Designing a nanobody against a helical face of TsaB

Burying greasy side chains can drive two proteins together, but only if their shapes match and the polar groups buried alongside them find partners. That is the problem posed by a largely helical face of TsaB, the dimerization subunit of the tRNA threonylcarbamoyltransferase complex, here from a Clostridiaceae bacterium. The site mixes nonpolar side chains with hydroxyl groups and charges.

The target sequence: MLILTIDTSCSQMGVSLNEDNIILAEETINNKKTHSVKLMPAVDNVLTASNKVIDDVDLFAVVNGPGSFTGLRIGVSTAKAFAYTLDKPVIGVNTLDYLARSAANYKGLICPIIDARNDFVFFSLYRGNERIYDYKVDKVEWLFSLLEDFDEEVMFTGDGVLVHRETLKLKLGEKYKENAYPLLLGKPSFIADIAREKYESGQVDSDIEVYYMRKSQAERMKEEKAGKACK

The starting nanobody: QVQLQESGGGLVQAGGSLRLSCAASGNTDGIDYMGWYRQAPGKEREFVAGILGGITMYADSVKGRFTISRDNAKNTVYLQMNSLKPEDTAVYYCAALKLEEGKFYWGQGTQVTVSS

The two are predicted to dock like this:
Amino acid sequence: MLILTIDTSCSQMGVSLNEDNIILAEETINNKKTHSVKLMPAVDNVLTASNKVIDDVDLFAVVNGPGSFTGLRIGVSTAKAFAYTLDKPVIGVNTLDYLARSAANYKGLICPIIDARNDFVFFSLYRGNERIYDYKVDKVEWLFSLLEDFDEEVMFTGDGVLVHRETLKLKLGEKYKENAYPLLLGKPSFIADIAREKYESGQVDSDIEVYYMRKSQAERMKEEKAGKACK
Amino acid sequence: QVQLQESGGGLVQAGGSLRLSCAASGNTDGIDYMGWYRQAPGKEREFVAGILGGITMYADSVKGRFTISRDNAKNTVYLQMNSLKPEDTAVYYCAALKLEEGKFYWGQGTQVTVSS
Repeated sequence: MLILTIDTSCSQMGVSLNEDNIILAEETINNKKTHSVKLMPAVDNVLTASNKVIDDVDLFAVVNGPGSFTGLRIGVSTAKAFAYTLDKPVIGVNTLDYLARSAANYKGLICPIIDARNDFVFFSLYRGNERIYDYKVDKVEWLFSLLEDFDEEVMFTGDGVLVHRETLKLKLGEKYKENAYPLLLGKPSFIADIAREKYESGQVDSDIEVYYMRKSQAERMKEEKAGKACK
Repeated sequence: QVQLQESGGGLVQAGGSLRLSCAASGNTDGIDYMGWYRQAPGKEREFVAGILGGITMYADSVKGRFTISRDNAKNTVYLQMNSLKPEDTAVYYCAALKLEEGKFYWGQGTQVTVSS
């Protein structure tokens, strides 16, 4: 089964073409250009490098959130355009699930963390491939209080590590562990792994949308006051 | 806003050819996808052909008979329709998509009628 994967959830853009358990081609680009400029050349590159054409793709998979809303829309729109025009299935993959998969061999607690600005983070908790906490958006300080309930090391991954590394080290001390740097922003072939599992279990959804996580009402109001002058 | 203008429709005998054109105007910056869709009387609108980046896509019913191409400098997409069949009779609509917006823009449509 040939799977094309797309990740436009953060500043790094990722595309992979996977056949069963084999990466045929994979491309990640982290530069200052927009995803709309980078994405289609990367799709062309992975297809050409694999001696495949778009008609050969059996399943389209895309990270649909949380993350950059504008970036996610580009990836979701592209995956839907291909899937609908070619009459192929499309699967949305949660960004936190995808990031946590790269650390699934870690024997302790896994915490994917995505920067949501203003000291907010998207996060969840995992053991192996199992999610053990709801997807959450909150202040990073709240995450620290949650982690006080766990007397174990925590493996962090995601772009939130780049923003909060020093604070996480200070708060967690010897409990702080960090994924290998090449995996922090995501490796697109882990999207294919999750998408194949969803497909084999019958979790195909041709009506995918960007997954939007809202901050609490109190925190939204606090941000609005900070972001505009009093009238 | 993007405005799409189709041309090249008409009446043709079975086995004949037509070439459709669709020119985009207005705010055309960031148009990523362009394509052709059709709607026969009493049927739902269906995909015919599309182009995204350098990748072309075709409905199975038109593969080998229809060819989509695009002139990015003119913001124009073409549909060369060969070996036409009465089943190809429909109103043909041009569509454009800006990936950043996630919304389709549609043309007014052009009638294609294939007589037996």

All structures and outcomes here reflect how a structure prediction model sees the interface, and none is a laboratory measurement. Numbering runs sequentially along each chain, not by an antibody scheme.

At the start, the binder's CDR2 loop lays Leu52, Ile55 and Met57 on a nonpolar patch made of target Met40, Ile54, Phe82 and Leu86. In CDR3, Leu99 and Glu100 meet the target's Ser36 and the helical stretch from Arg73 to Thr78. Binder Tyr33 and Phe47 rest against target Thr85, and binder Lys63 forms a salt bridge with target Asp55. Each trial alters the baseline, meaning the best design so far.

Trial 1. Changing isoleucine 55 to asparagine in CDR2 is computed to be strongly unfavorable. The isoleucine lies against target Met40, Ile54 and Phe82, whereas the variant cannot be placed reliably on the target. An amide probably pays to shed its water here and finds little to hydrogen-bond with.

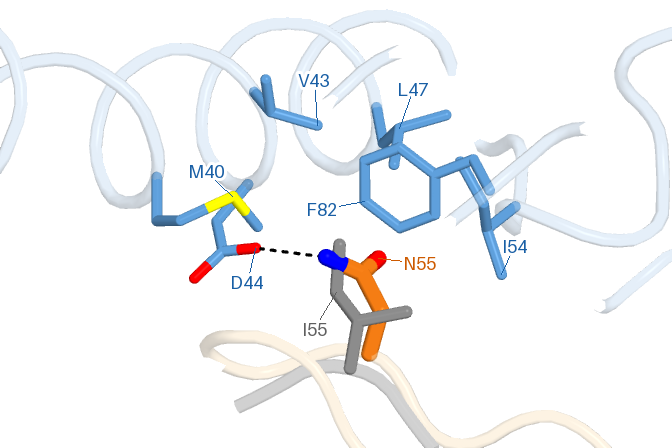
Isoleucine 55 to asparagine near target Met40, Ile54 and Phe82, with the old side chain gray, the new one orange and target residues blue. The close-ups each come from a single predicted structure, whose polar contacts are dashed; the text goes by what most predictions agree on, which may be fewer bonds.

Trial 2. Substituting glutamate 101 to tryptophan in CDR3 is expected to reduce affinity. Both side chains only graze target Arg73, so the large ring gains no real packing. Losing a negative charge near the arginine may be the cost, though the contacts do not establish this.

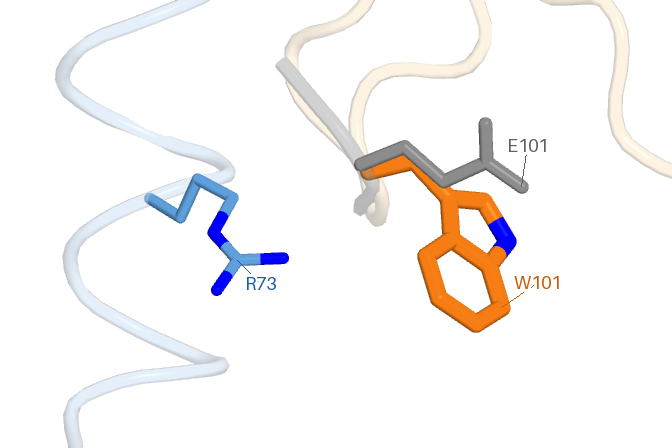
Glutamate 101 to tryptophan beside target Arg73.

Trial 3. Isoleucine 55 to methionine, glutamate 101 to leucine and glycine 102 to alanine are together computed to be unfavorable. Binder Met55 keeps the isoleucine's partners and also reaches target Asp44 and Leu47. In CDR3, Ala102 settles against target Arg73, which Leu101 merely brushes. The added contacts do not explain the decline, and no single substitution can be blamed.

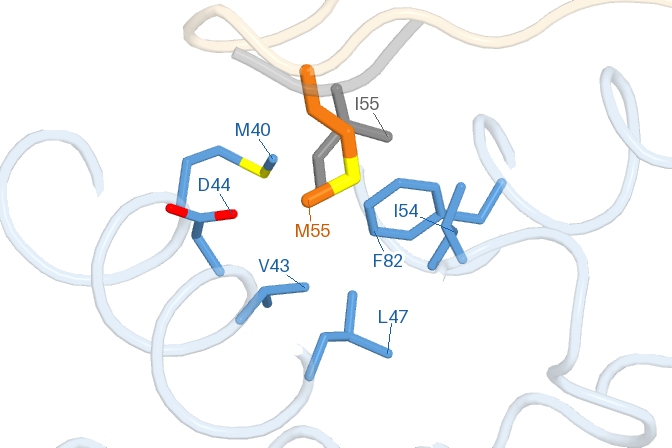
Isoleucine 55 to methionine among target Met40, Asp44, Leu47, Ile54 and Phe82.

Trial 4. Combining tyrosine 33 to phenylalanine in CDR1, methionine 57 to leucine and leucine 99 to phenylalanine is expected to reduce affinity. Phe99 keeps the leucine's contacts and adds target Met40, but Phe33 loosens from target Thr85. Leu57 trades target Phe82 for Ile54 and Thr85, and binder Ile55 loses Phe82 too. Poorer coverage of that aromatic ring is one possible cause.

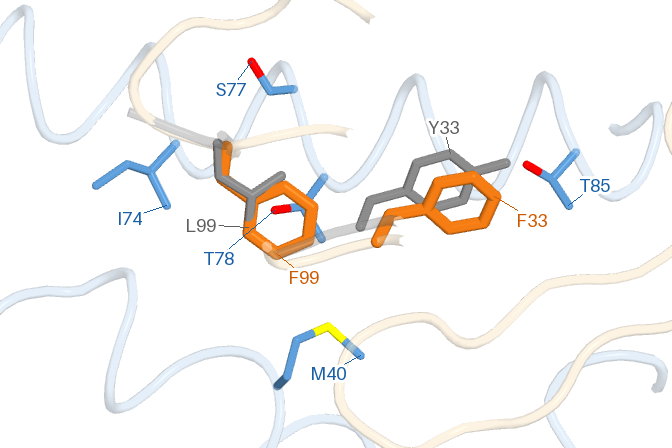
Leucine 99 to phenylalanine and tyrosine 33 to phenylalanine, with target Met40, Ile74, Ser77, Thr78 and Thr85.

Trial 5. Methionine 57 to glycine, leucine 99 to tryptophan and glutamate 100 to tyrosine give a variant computed to be highly unfavorable. No trustworthy binding arrangement emerges. Glycine removes the side chain covering target Phe82 and Leu86, while two bulky rings replace the residues fitted against target Ile74. Either the gap or the crowding could be responsible.

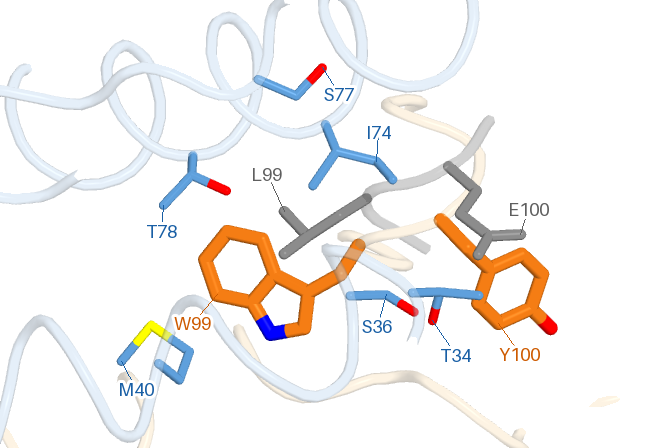
Leucine 99 to tryptophan and glutamate 100 to tyrosine, with target Ser36, Ile74, Ser77 and Thr78.

Trial 6. In CDR2, leucine 52 to tryptophan, glycine 53 to aspartate and glycine 54 to alanine are jointly expected to reduce affinity sharply. Leu52 sits on target Met40 and Phe82 in the baseline, with Gly53 skimming Met40, but the variant's placement is uncertain. Tryptophan may be too large, or aspartate may bring a charge too close to the nonpolar patch.

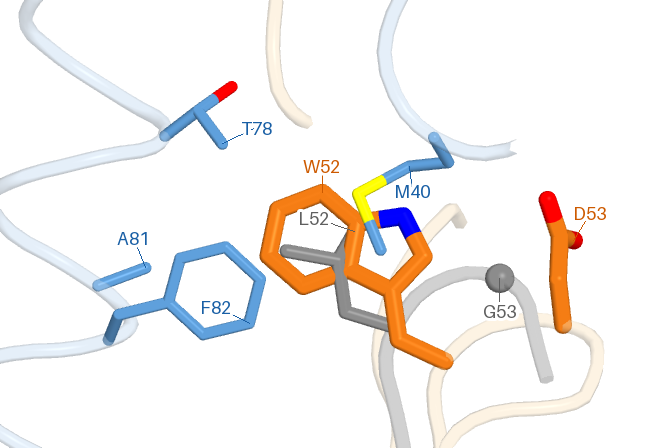
Leucine 52 to tryptophan and glycine 53 to aspartate, with target Met40, Thr78, Ala81 and Phe82.

Trial 7. Changing glycine 54 to arginine in CDR2 is expected to enhance affinity. The glycine has no consistent partner, whereas arginine reaches far enough to touch target Asp44 lightly. Attraction between opposite charges at the edge of the patch plausibly accounts for the gain. Arg54 is carried into the baseline.

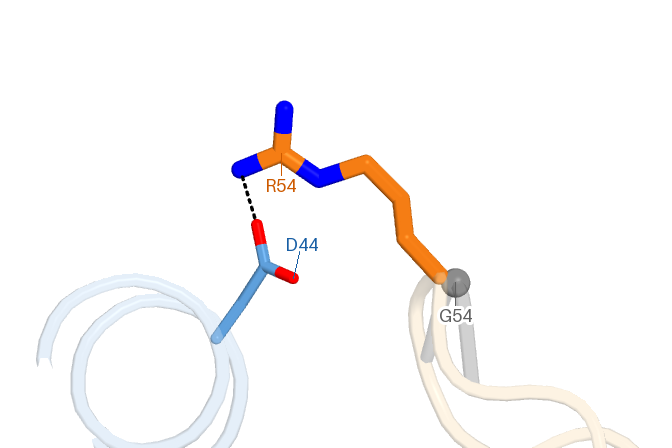
Glycine 54 to arginine beside target Asp44.

Trial 8. Leucine 52 to valine, isoleucine 55 to tryptophan and glycine 102 to serine are computed to be very unfavorable as a set. The baseline's Leu52 and Ile55 share target Met40 and Phe82, with Ile55 also meeting Val43 and Ile54. The variant finds no dependable fit. Shrinking one side chain while enlarging the other may spoil their joint surface, although the serine could also contribute.

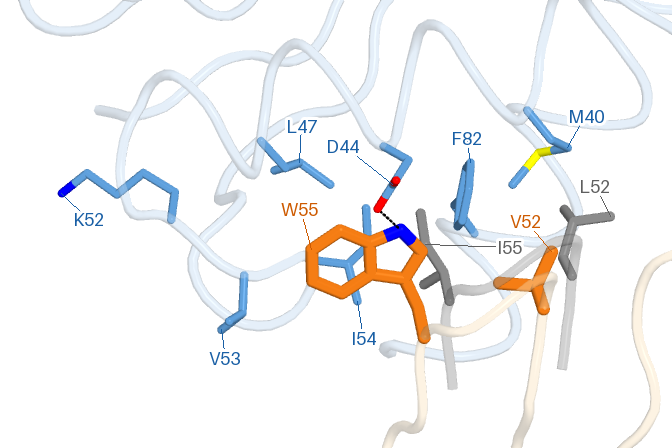
Isoleucine 55 to tryptophan and leucine 52 to valine, with target Met40, Leu47, Ile54 and Phe82.

Trial 9. On its own, leucine 99 to valine is expected to reduce affinity greatly. Leucine spans target Ile74, Ser77 and Thr78, and its backbone hydrogen-bonds to Ser77. Valine, one carbon shorter, retains only the packing against Ser77. In this baseline, it apparently leaves the helix poorly covered.

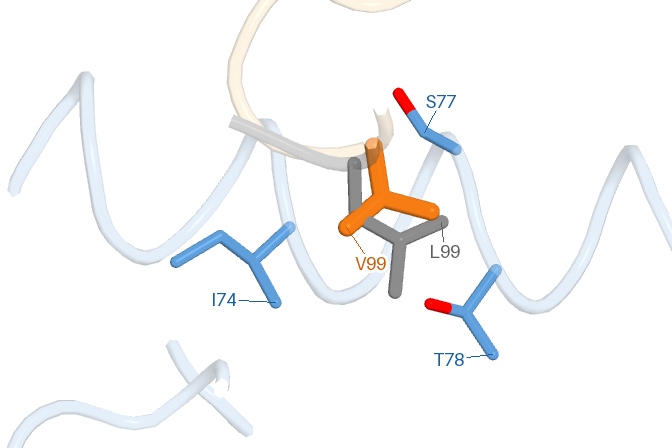
Leucine 99 to valine, facing target Ile74, Ser77 and Thr78.

Trial 10. The single substitution glutamate 100 to tyrosine is computed to be unfavorable. Tyrosine still leans on target Ile74, but the hydrogen bond to Ser36 and the backbone hydrogen bond to Arg73 both disappear. This suggests that the position's value lies in polar pairing, which a ring's bulk does not replace.

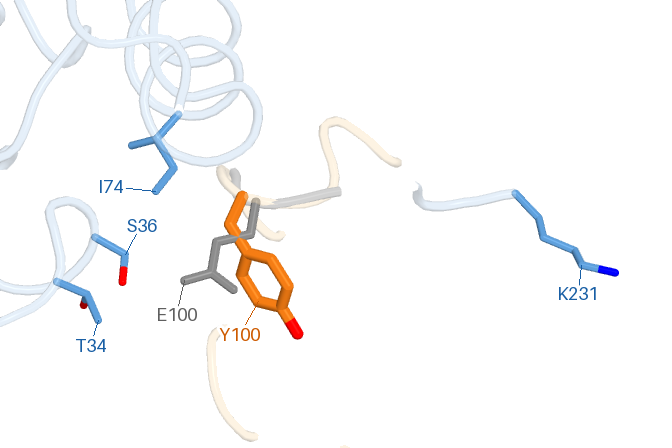
Glutamate 100 to tyrosine near target Thr34, Ser36 and Ile74.

Trial 11. Changing leucine 97 to tyrosine in CDR3 is expected to cause a large reduction in affinity. Leucine only grazes target Ala81, while tyrosine presses on both Ser77 and Ala81, and binder Glu101 gains a backbone hydrogen bond to Arg73. These gains leave the result unexplained, though a rigid ring so close to the helix might strain the loop.

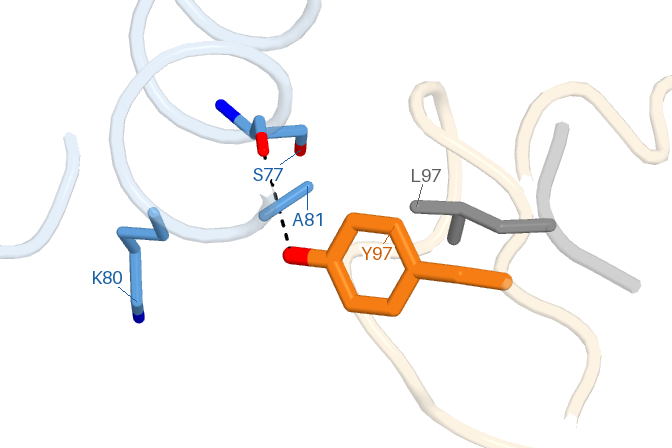
Leucine 97 to tyrosine beside target Ser77, Lys80 and Ala81.

Trial 12. Tyrosine 33 to phenylalanine, leucine 52 to phenylalanine and leucine 99 to valine are together computed to be favorable. Phe52 keeps target Met40 and Phe82 and extends to Thr78 and Ala81. Val99 meets target Ser36, Ile74 and Ser77, without leucine's Thr78 contact or backbone hydrogen bond. Position 33 stays marginal at Thr85, and binder Ile55 leaves Phe82. Phe52 may cover what valine vacates, which would reconcile this with trial 9, but no variant isolates its effect. All three substitutions enter the baseline.

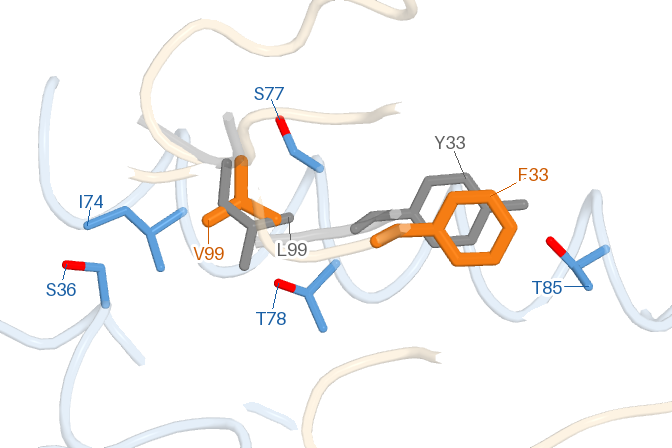
Leucine 99 to valine and tyrosine 33 to phenylalanine, with target Ser36, Ile74, Ser77, Thr78 and Thr85.

Trial 13. Taken alone, methionine 57 to leucine is computed to be strongly unfavorable. Both side chains contact target Phe82 and Leu86, with leucine exchanging Thr85 for Ile54. That small shift hardly explains so large an effect. Perhaps the flexible, unbranched methionine follows this surface more closely.

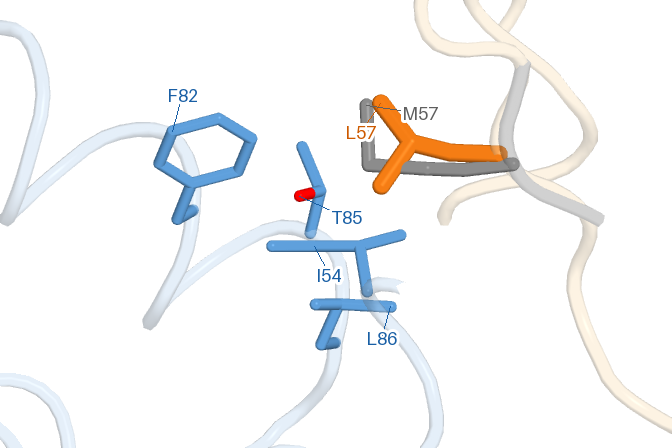
Methionine 57 to leucine among target Ile54, Phe82, Thr85 and Leu86.

Trial 14. Substituting glycine 102 to valine is expected to reduce affinity markedly. Glycine lies lightly against target Arg73 and Ser77, and valine keeps only a faint Ser77 contact, while binder Ile55 picks up target Asp44. The contacts say little, but CDR3 may need a backbone shape that glycine adopts more easily than a branched residue.

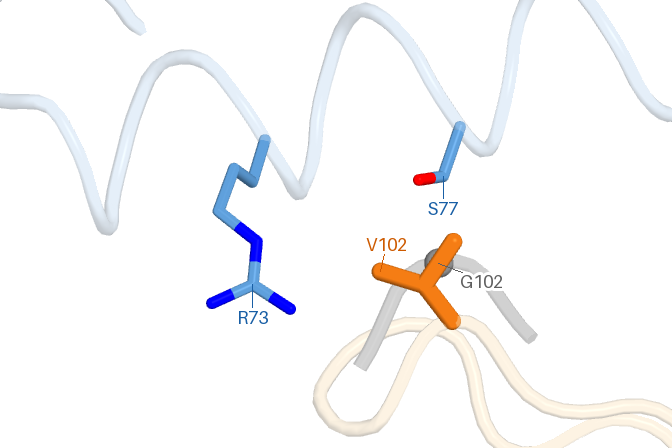
Glycine 102 to valine beside target Arg73 and Ser77.

Trial 15. Phenylalanine 52 to tryptophan, isoleucine 55 to arginine and glycine 102 to glutamine are collectively computed to be highly unfavorable. The complex can no longer be modelled with confidence. Tryptophan may overfill Phe52's space between target Met40, Thr78, Ala81 and Phe82. Arginine also replaces a nonpolar contact with target Ile54, and glutamine may stiffen CDR3, so the cause remains open.

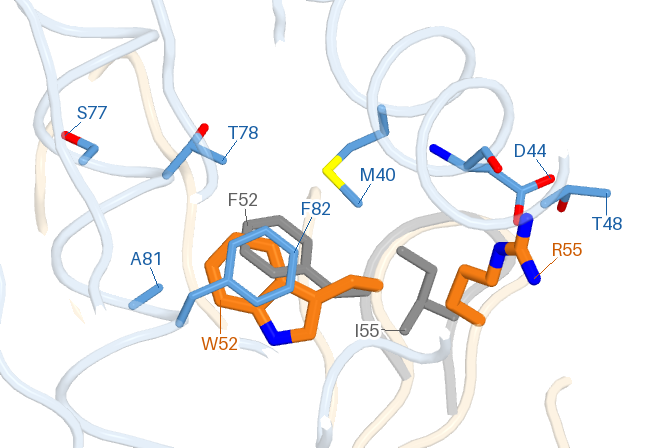
Isoleucine 55 to arginine and phenylalanine 52 to tryptophan, with the variant laid onto the earlier design's pose near target Met40, Asp44, Thr78, Ala81 and Phe82.

Trial 16. Changing phenylalanine 104 to tyrosine in CDR3 is expected to enhance affinity. Either ring makes only glancing contact with target Ala81, so the contacts offer no explanation. A hydroxyl may simply suit a partly exposed position. Tyr104 joins the baseline.

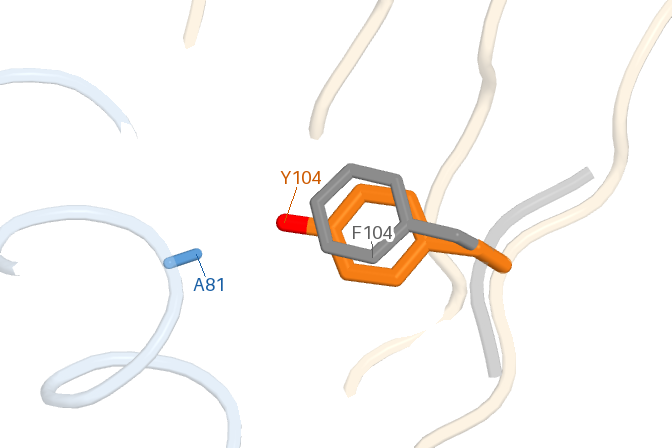
Phenylalanine 104 to tyrosine beside target Ala81.

Trial 17. The substitution leucine 97 to phenylalanine is computed to be very unfavorable. The ring bears on target Ser77 and Ala81, which leucine only brushes. Binder Ile55 gains target Asp44 and Tyr104 gains Tyr84, but Val99 loses its packing against Ser77 and Glu100 against Ile74. Since tyrosine also fares badly here, aromatic bulk is a likelier culprit than the hydroxyl.

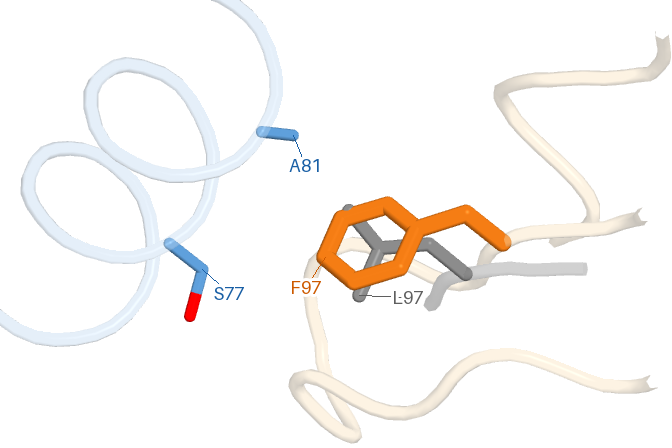
Leucine 97 to phenylalanine beside target Ser77 and Ala81.

The best design comes from trial 16 and carries Phe33, Phe52, Arg54, Val99 and Tyr104. It is computed to be far more favorable than the start, with a confidently predicted interface.

The final sequence: QVQLQESGGGLVQAGGSLRLSCAASGNTDGIDFMGWYRQAPGKEREFVAGIFGRITMYADSVKGRFTISRDNAKNTVYLQMNSLKPEDTAVYYCAALKVEEGKYYWGQGTQVTVSS

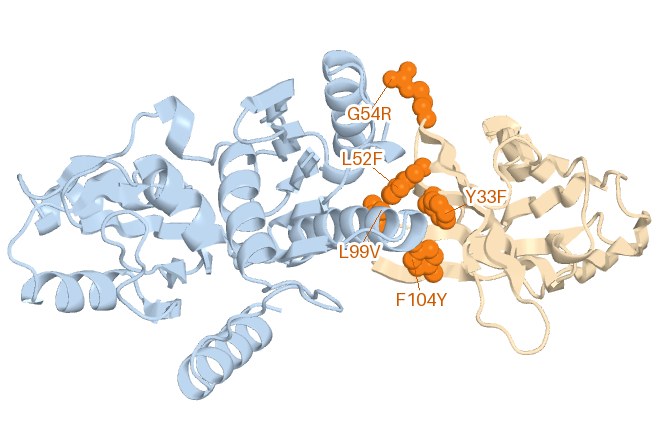
The final complex, with the target pale blue, the binder pale orange and side chains that differ from the start as orange spheres.

For this target, the predictions favor a nonpolar center with polar contacts around it. Binder Phe52 covers target Met40, Thr78, Ala81 and Phe82, supported by Ile55 on target Ile54 and a flexible Met57 on Phe82 and Leu86. Position 99 needs a nonpolar side chain against target Ile74 and Ser77, with valine favored only alongside Phe52 and Phe33. Framework Tyr37 and Phe47 rest on target Tyr84 and Thr85.

At the edges, the final model has binder Arg54 in a salt bridge with target Asp44, and Lys63 with Asp55. Glutamate suits position 100, where it hydrogen-bonds to target Ser36 and, through the backbone, to Arg73. Tyrosine is preferred to phenylalanine at 104.

The predictions argue against asparagine at binder position 55, leucine at 57, aromatic rings at 97, tyrosine at 100, tryptophan at 101 and valine in place of Gly102. Tryptophan at 52, 55 or 99 is also suspect, though it appears only in combinations. Added contacts often accompany a worse prediction here, so a side chain is best judged by how it fits with its neighbors.